Designing a minibinder for tubulin-specific chaperone A

A lone phenylalanine stands among leucines, serines and arginines on the opening helix of tubulin-specific chaperone A from Ditylum brightwellii. This helix is the target site for a 77-residue minibinder.

Target sequence: MLGILANYLSLISRTLFSRRLAKEAGYYEKEVKENEGKLAKMKADGRDPYDIKKFEEVLGESYMMVPDSKARLKKALEDLSLFLKNNSNVLDPESESMSEAKSIVATHSENDKETNDVDETKLDDLEEGEDF

Starting binder: DDDDDDDDEDEKEFRKIFKELYEEMNEIYKDDGSEFGKEAMEKLEEFAKEMDSMNFEEQMEKFMKLLEKINDLDESQ

The two are predicted to dock like this:
Amino acid sequence: MLGILANYLSLISRTLFSRRLAKEAGYYEKEVKENEGKLAKMKADGRDPYDIKKFEEVLGESYMMVPDSKARLKKALEDLSLFLKNNSNVLDPESESMSEAKSIVATHSENDKETNDVDETKLDDLEEGEDF
Amino acid sequence: DDDDDDDDEDEKEFRKIFKELYEEMNEIYKDDGSEFGKEAMEKLEEFAKEMDSMNFEEQMEKFMKLLEKINDLDESQ
């Protein structure tokens, strides 16, 4: 009885957490792009090399925030996906919470496809295994 | 100066979810009368007292662990 309620609220909480981390990852990506533009402008304007060097340090800090935020998001989405897989029998598939969780996971499935496209050479080995 | 509402919207949503959980658990616990229900409600009340001392990410992580503990207690019954 309480286990079903706990699973439902865990779904909601994991979805909300993932949504928050997605917002943060997007924010840091935007910050990096803005800082790259500023650095390029400073170089094109012929600014003092000392000022350019100091701004490169700022950009370096922004670069660190992006992979960290994406790693936290990736982990949260993997945990959510695993939770959905392991608990699909006890969750209402038609609930709004389930729909939102699937939407967030689907958004990052598109990103996974872009990453997986680089493995064309590994697919060749799969055809040797078996054909009915 | 007026920029208060964007960093609290996720926290507001979570507080509404927690309030609904607390009310539903209280109704279930009240009817059930079990020691499991009493312990679960005590853990929820303790979390509620600590919420203001945590940032949103800490609240979410601790809440998810709390739900796992409640689920484990139910299975051991």

Every structure and binding effect here is computed, so however believable, none is a measurement. Each variant is made from the working design, the best so far, and compared with it. Substitutions are always in the binder, which meets the target mainly through its first and third helices.

1. Q: Binder Glu13, in helix 1, touches target Leu16 and forms a salt bridge with Arg19. Binder Leu67, in helix 3, rests on target Leu9 and Ser10. Would the Glu13Arg, Leu67Ile variant outcompete the working design?
A: No, it is predicted to lose, and it has no reliable docked position. Arginine facing Arg19 may turn attraction into repulsion, and isoleucine's branching may fit poorly, but their effects cannot be separated.

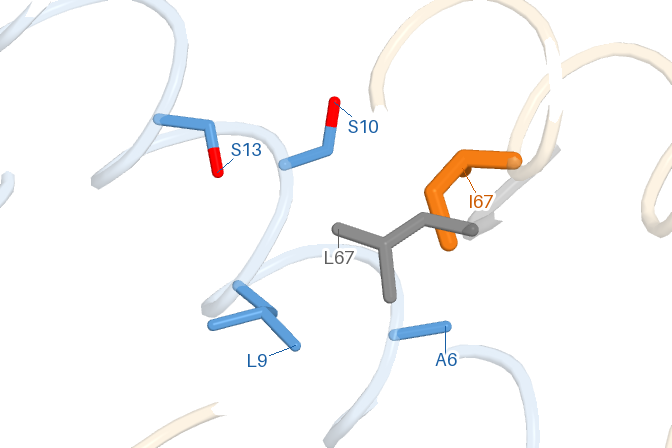
Leu67Ile near target Ala6, Leu9, Ser10 and Ser13, with the old side chain gray, the new one orange and target residues blue. Only one of the repeated predictions is pictured each time, with dashes for its possible hydrogen bonds; the text goes by what most predictions agree on, which may be fewer bonds.

2. Q: If Glu13Tyr alone replaces that partner of target Leu16 and Arg19, does binding go down?
A: Yes, predicted binding drops, and the placement is again uncertain. Tyrosine could cover a leucine but cannot form a salt bridge, which suggests that the negative charge matters.

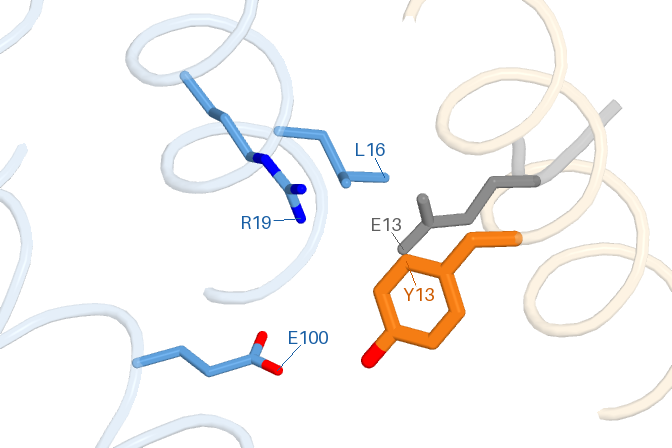
Glu13Tyr with target Leu16, Arg19 and Glu100.

3. Q: Binder Glu57, in helix 3, lies against target Phe17, close to the like charge of target Glu24. Tighter or looser binding after Glu57Asn?
A: Tighter, by prediction. Asn57 keeps the Phe17 contact and hydrogen-bonds to target Glu24, so a neutral amide probably turns repulsion into attraction. Binder Met25 loses touch with target Leu5, and binder Ile28 with target Leu2, but this still becomes the working design.

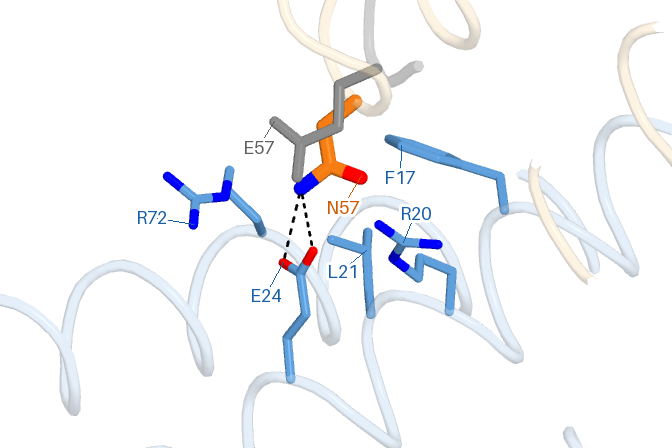
Glu57Asn among target Phe17, Arg20, Leu21 and Glu24.

4. Q: Binder Phe63, in helix 3, covers target Ser13. Would Phe63Asp outcompete the working design?
A: No, it is expected to lose heavily, with no dependable binding arrangement. Although serine is polar, it seems to need a large nonpolar cover here, and the ring may also support the binder's own core.

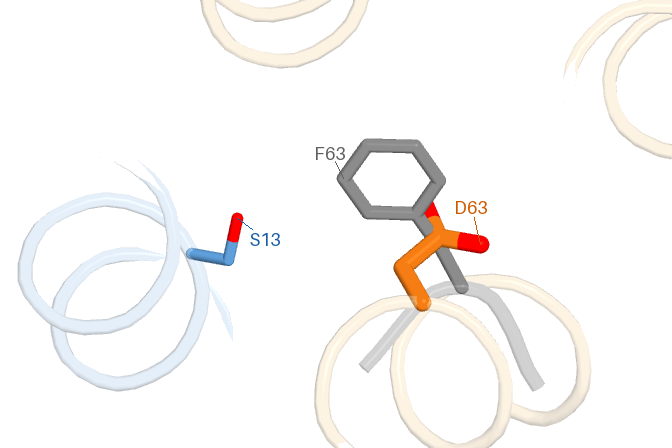
Phe63Asp beside target Ser13.

5. Q: Binder Ile70, in helix 3, only grazes target Leu2. With Ile70Trp, does binding go down?
A: No, predicted binding holds steady. Tryptophan sits more fully against Leu2, but binder Tyr29 loses its contact with that residue, so the gain and loss may cancel. Ile70 stays.

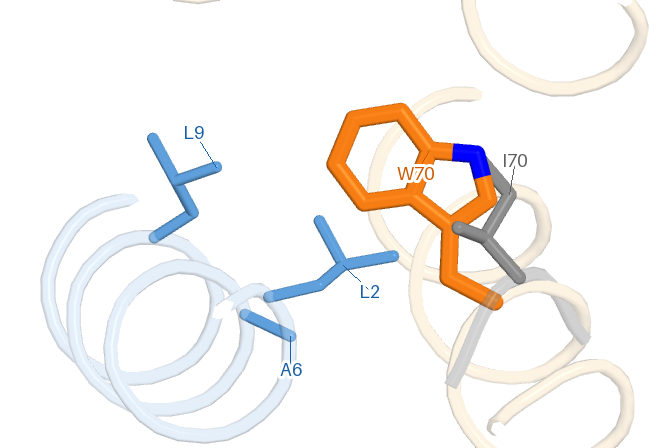
Ile70Trp with target Leu2, Ala6 and Leu9.

6. Q: Binder Asp7 forms a salt bridge with target Arg20, binder Glu20 brushes target Leu5 and Leu9, and binder Met64 spans target Ser13, Arg14 and Phe17. Tighter or looser after Asp7Tyr, Glu20Asp and Met64Arg?
A: Much looser in the prediction, with no trustworthy complex. Arg64 is a reasonable suspect, bringing positive charge toward target Arg14, though the other substitutions could contribute.

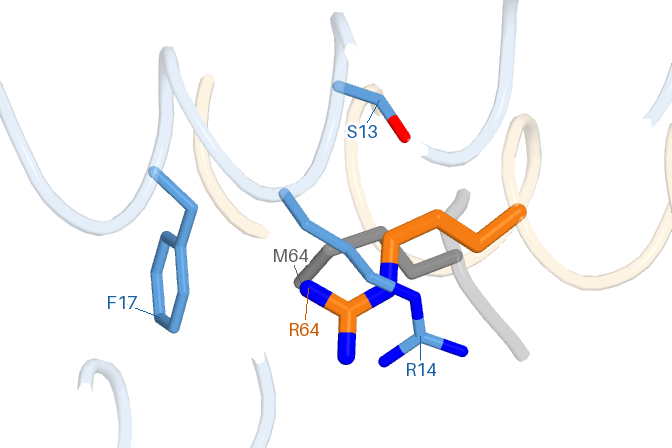
Met64Arg near target Ser13, Arg14 and Phe17.

7. Q: Binder Glu13 meets target Leu16 and Arg19, while binder Asn57 touches target Phe17 and hydrogen-bonds to target Glu24. Would Glu13Leu with Asn57Asp outcompete the working design?
A: No, it is predicted to fall far behind, and its docking is unresolved. The pair removes the charge facing Arg19 and puts an acid back near target Glu24. Both plausibly hurt.

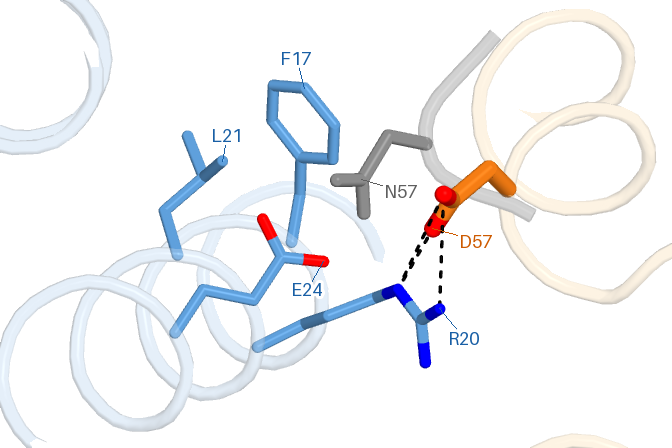
Asn57Asp with target Phe17, Arg20, Leu21 and Glu24.

8. Q: Binder Asn57 sits by target Phe17 and Glu24, and binder Phe63 over target Ser13. With Asn57Trp and Phe63Gln, does binding go down?
A: Yes, computed binding drops sharply, leaving no credible placement. Tryptophan may crowd the space that suited a small amide, while glutamine, like aspartate earlier, replaces a nonpolar ring with a polar group.

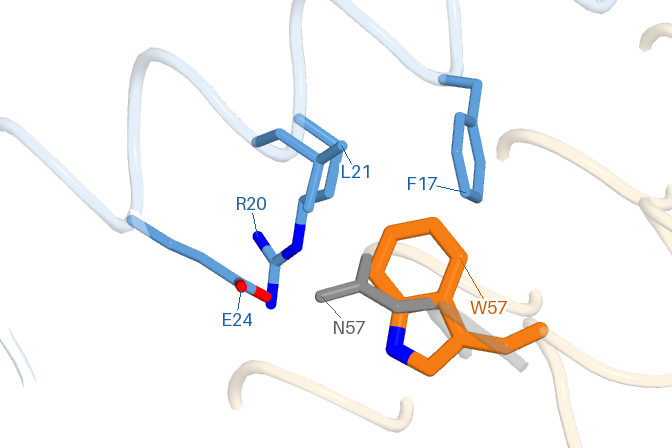
Asn57Trp with target Phe17, Arg20, Leu21 and Glu24.

9. Q: Binder Phe14 skims target Leu16, binder Phe56 leans on target Arg20, and binder Phe63 covers target Ser13. Tighter or looser after Phe14Tyr, Phe56Arg and Phe63His?
A: Far looser, as modelled, and the binder's position is in doubt. All three side chains become more polar, and Arg56 might repel Arg20, but no single cause is isolated.

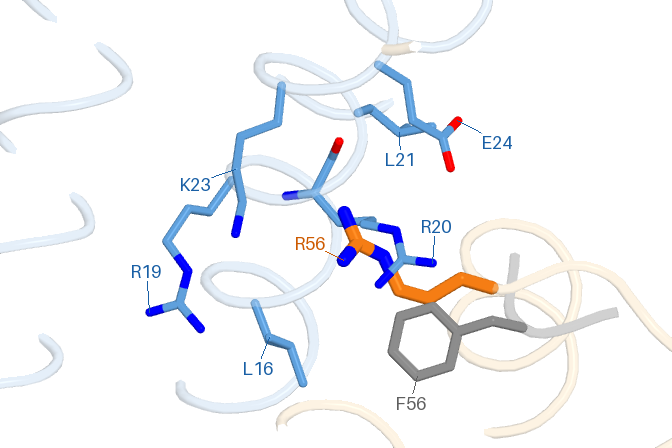
Phe56Arg near target Leu16, Arg19, Arg20 and Lys23, with the variant overlaid on the earlier design's pose.

10. Q: Binder Asp7 pairs with target Arg20, and binder Met60, in helix 3, nestles among target Ser13, Leu16 and Phe17. Would Asp7Ser with Met60Glu outcompete the working design?
A: No, a large loss is predicted, without a convincing bound arrangement. Burying glutamate against leucine and phenylalanine is probably costly, and the loss of Asp7's charge may add to that.

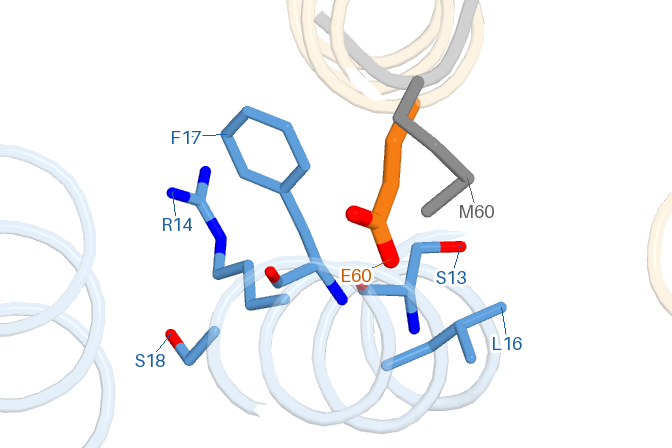
Met60Glu near target Ser13, Leu16 and Phe17, with the variant overlaid on the earlier design's pose.

11. Q: The binder's own Glu24 touches target Leu5, its Phe56 meets target Arg20, and its Glu68 forms a salt bridge with target Arg14. With Glu24Arg, Phe56Tyr and Glu68Met, does binding go down?
A: Yes, predicted binding falls steeply, and no reliable complex emerges. Removing two acids may weaken attraction to this positively charged helix. The tyrosine's share is unknown.

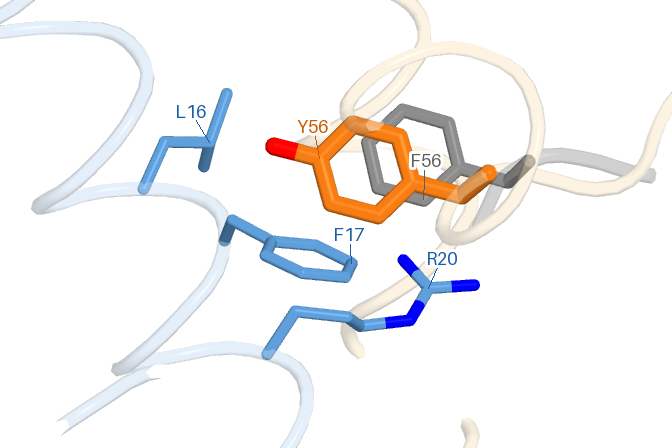
Phe56Tyr near target Leu16, Phe17 and Arg20, with the variant overlaid on the earlier design's pose.

12. Q: In helix 1, binder Asp7 pairs with target Arg20, while binder Ile28 now has no lasting target contact. Tighter or looser after Asp7Pro and Ile28Met?
A: Neither, really, according to the prediction. Pro7 gives up the salt bridge, and Met28 reaches target Leu2 and Leu5. The changes may offset each other, or both may matter little. Neither is kept.

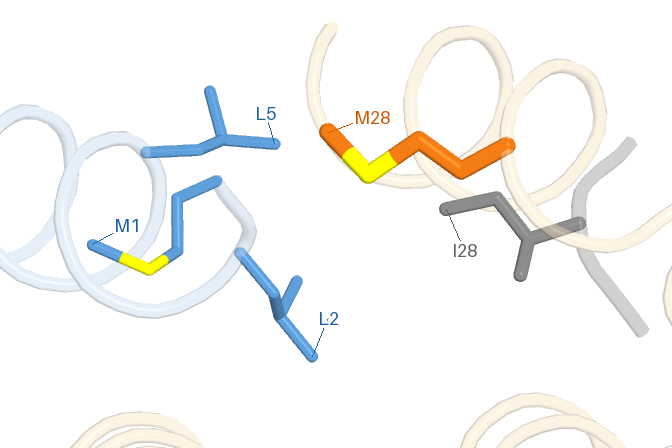
Ile28Met with target Met1, Leu2 and Leu5.

13. Q: Binder Asp3, in a loop, has no stable target partner. Binder Phe36, in helix 2, touches target Leu2, and binder Met64 spans target Ser13, Arg14 and Phe17. Would Asp3Phe, Phe36Tyr and Met64Ile together outcompete the working design?
A: Yes, plausibly: predicted binding improves, and all three carry forward. Phe3 still has no partner, Tyr36 only grazes Leu2, Ile64 keeps methionine's neighbours, and binder Asp7 gains packing against target Arg20. These contacts do not clearly explain the improvement.

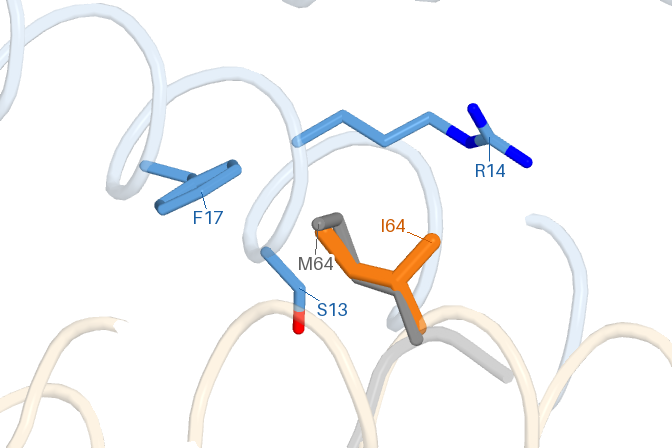
Met64Ile against target Ser13, Arg14 and Phe17.

14. Q: Binder Glu20 lightly touches target Leu5, Tyr8 and Leu9, and binder Phe56 now rests on target Leu16 and Arg20. With Glu20Lys and Phe56Trp, does binding go down?
A: Yes, it is predicted to drop. Lys20 brushes only the leucines, while Trp56 adds target Phe17 to the existing contacts. More contact is no guarantee: the larger ring may fit awkwardly, or the added positive charge may be unwelcome.

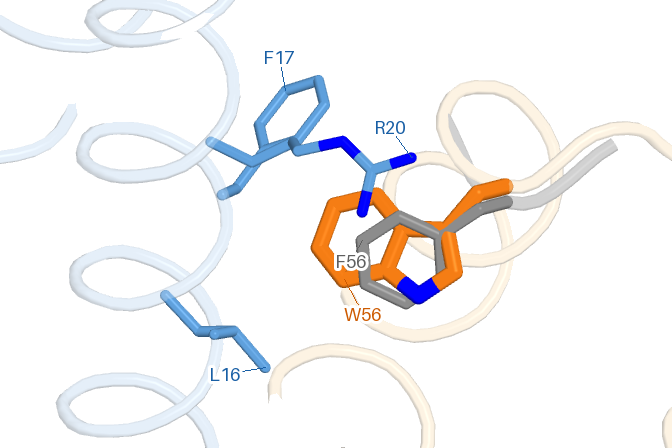
Phe56Trp with target Leu16, Phe17 and Arg20.

15. Q: In helix 1, binder Glu11 forms a salt bridge with target Arg20, binder Glu13 meets target Leu16 and Arg19, and binder Leu21 touches target Leu9. Tighter or looser after Glu11Asn, Glu13Leu and Leu21Met?
A: Much looser in the model, and the binder shifts. Asn11 has no steady partner, Leu13 touches target Leu16 and Glu100, and Met21 meets target Leu5 and Tyr8. Binder Glu9 takes over the pairing with Arg19, while binder Asp7, Glu24 and Tyr29 lose contacts. The removed acids may have helped hold the helix in register.

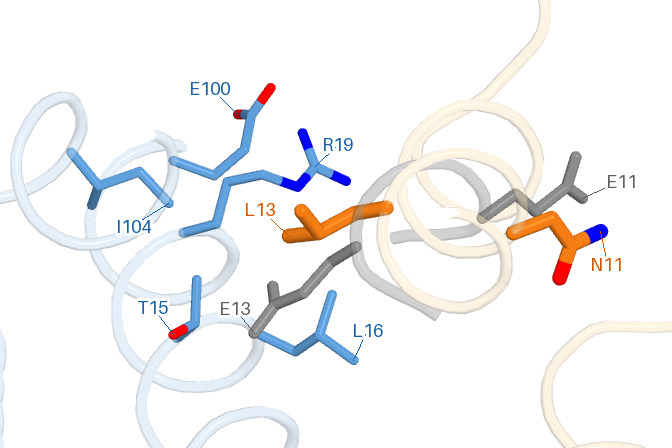
Glu13Leu and Glu11Asn near target Leu16, Arg19 and Glu100, with the old binder overlaid on the new pose.

16. Q: Binder Glu20, in helix 1, skirts target Leu5, Tyr8 and Leu9. Would Glu20Phe outcompete the working design?
A: Plausibly not; their predicted binding is evenly matched. The ring settles against Leu5 and Leu9, but covering this edge of the interface apparently adds little. Glu20 stays.

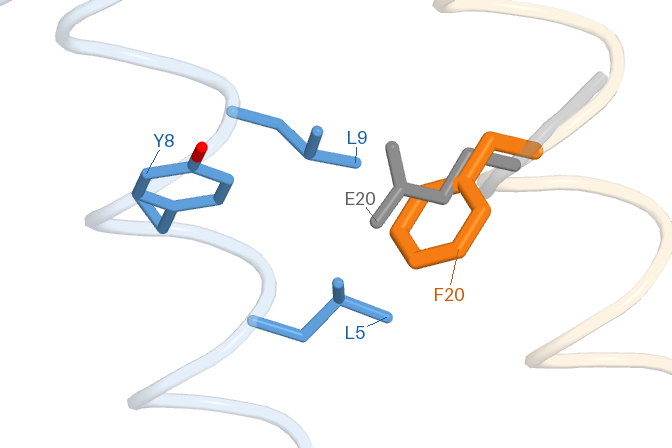
Glu20Phe beside target Leu5, Tyr8 and Leu9.

17. Q: Binder Ile17 fits against target Leu9 and Ile12, and binder Phe56 against target Leu16 and Arg20. With Ile17Trp and Phe56Asp, does binding go down?
A: Yes, a severe drop is predicted, with no well-defined docking. Tryptophan may overfill isoleucine's place, and aspartate, though opposite in charge to Arg20, cannot supply a ring's nonpolar surface. Either could be responsible.

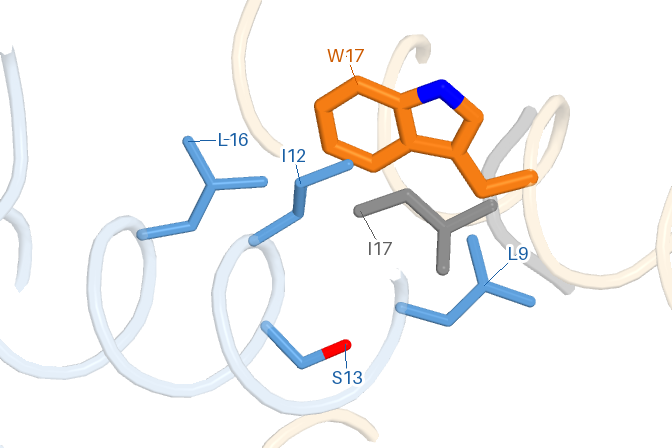
Ile17Trp among target Leu9, Ile12, Ser13 and Leu16.

18. Q: Binder Ile28 is back in contact with target Leu2, and binder Asp74, in helix 3, hydrogen-bonds to the backbone of target Gly3. Tighter or looser after Ile28Met and Asp74Ala?
A: Tighter, by prediction, and both are kept. Met28 lies against target Met1 and Leu2, Ala74 only brushes Gly3, and binder Tyr29 leaves Leu2. Nonpolar side chains may suit this greasy end of the helix. Ile28Met brought no net gain alongside Asp7Pro, however, so it cannot take sole credit.

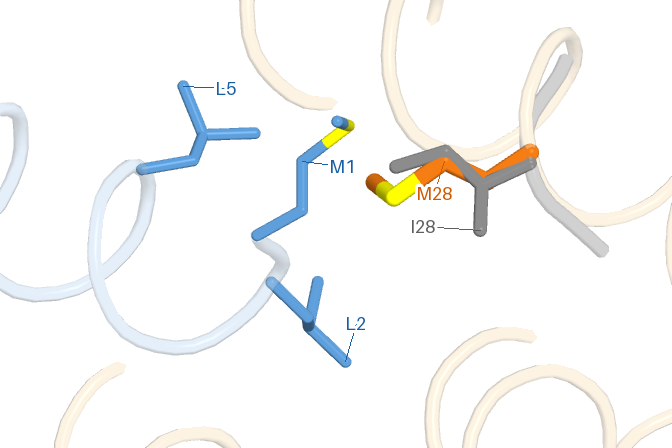
Ile28Met with target Met1, Leu2 and Leu5.

This last variant is the best overall, carrying Asp3Phe, Ile28Met, Phe36Tyr, Glu57Asn, Met64Ile and Asp74Ala. It is predicted to bind far better than the start, with a confidently modelled interface.

Final binder: DDFDDDDDEDEKEFRKIFKELYEEMNEMYKDDGSEYGKEAMEKLEEFAKEMDSMNFNEQMEKFIKLLEKINDLAESQ

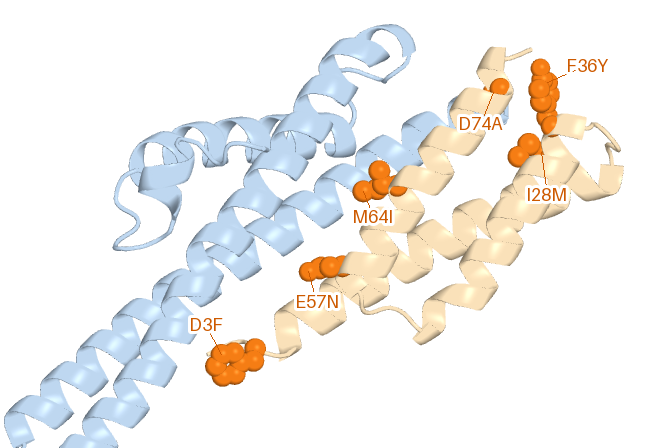
The final complex, with the target pale blue, the binder pale orange and side chains that differ from the start as orange spheres.

The predictions favor a nonpolar strip along the target helix. Binder Ile17, Leu21, Met25, Met28, Leu67 and Ile70 cover the stretch from target Met1 to Ile12. Binder Phe56, Met60, Phe63 and Ile64 surround target Ser13, Leu16, Phe17 and the stem of Arg20.

Beside that strip, they favor acids facing the target's positive charges: binder Asp7, Asp10 and Glu13 toward Arg19, Arg20 and Lys23, and binder Glu68 toward Arg14. Every variant replacing Glu13 fares worse, whereas Asp7 appears more dispensable. Near target Glu24, binder position 57 does best with a small neutral hydrogen-bond donor, asparagine.

They argue against an acid at binder position 57, polar side chains at 63, and charges at 56, 60 or 64, although that last caution rests on combined substitutions. Larger rings at binder positions 20 and 70 add contact without improving predicted binding.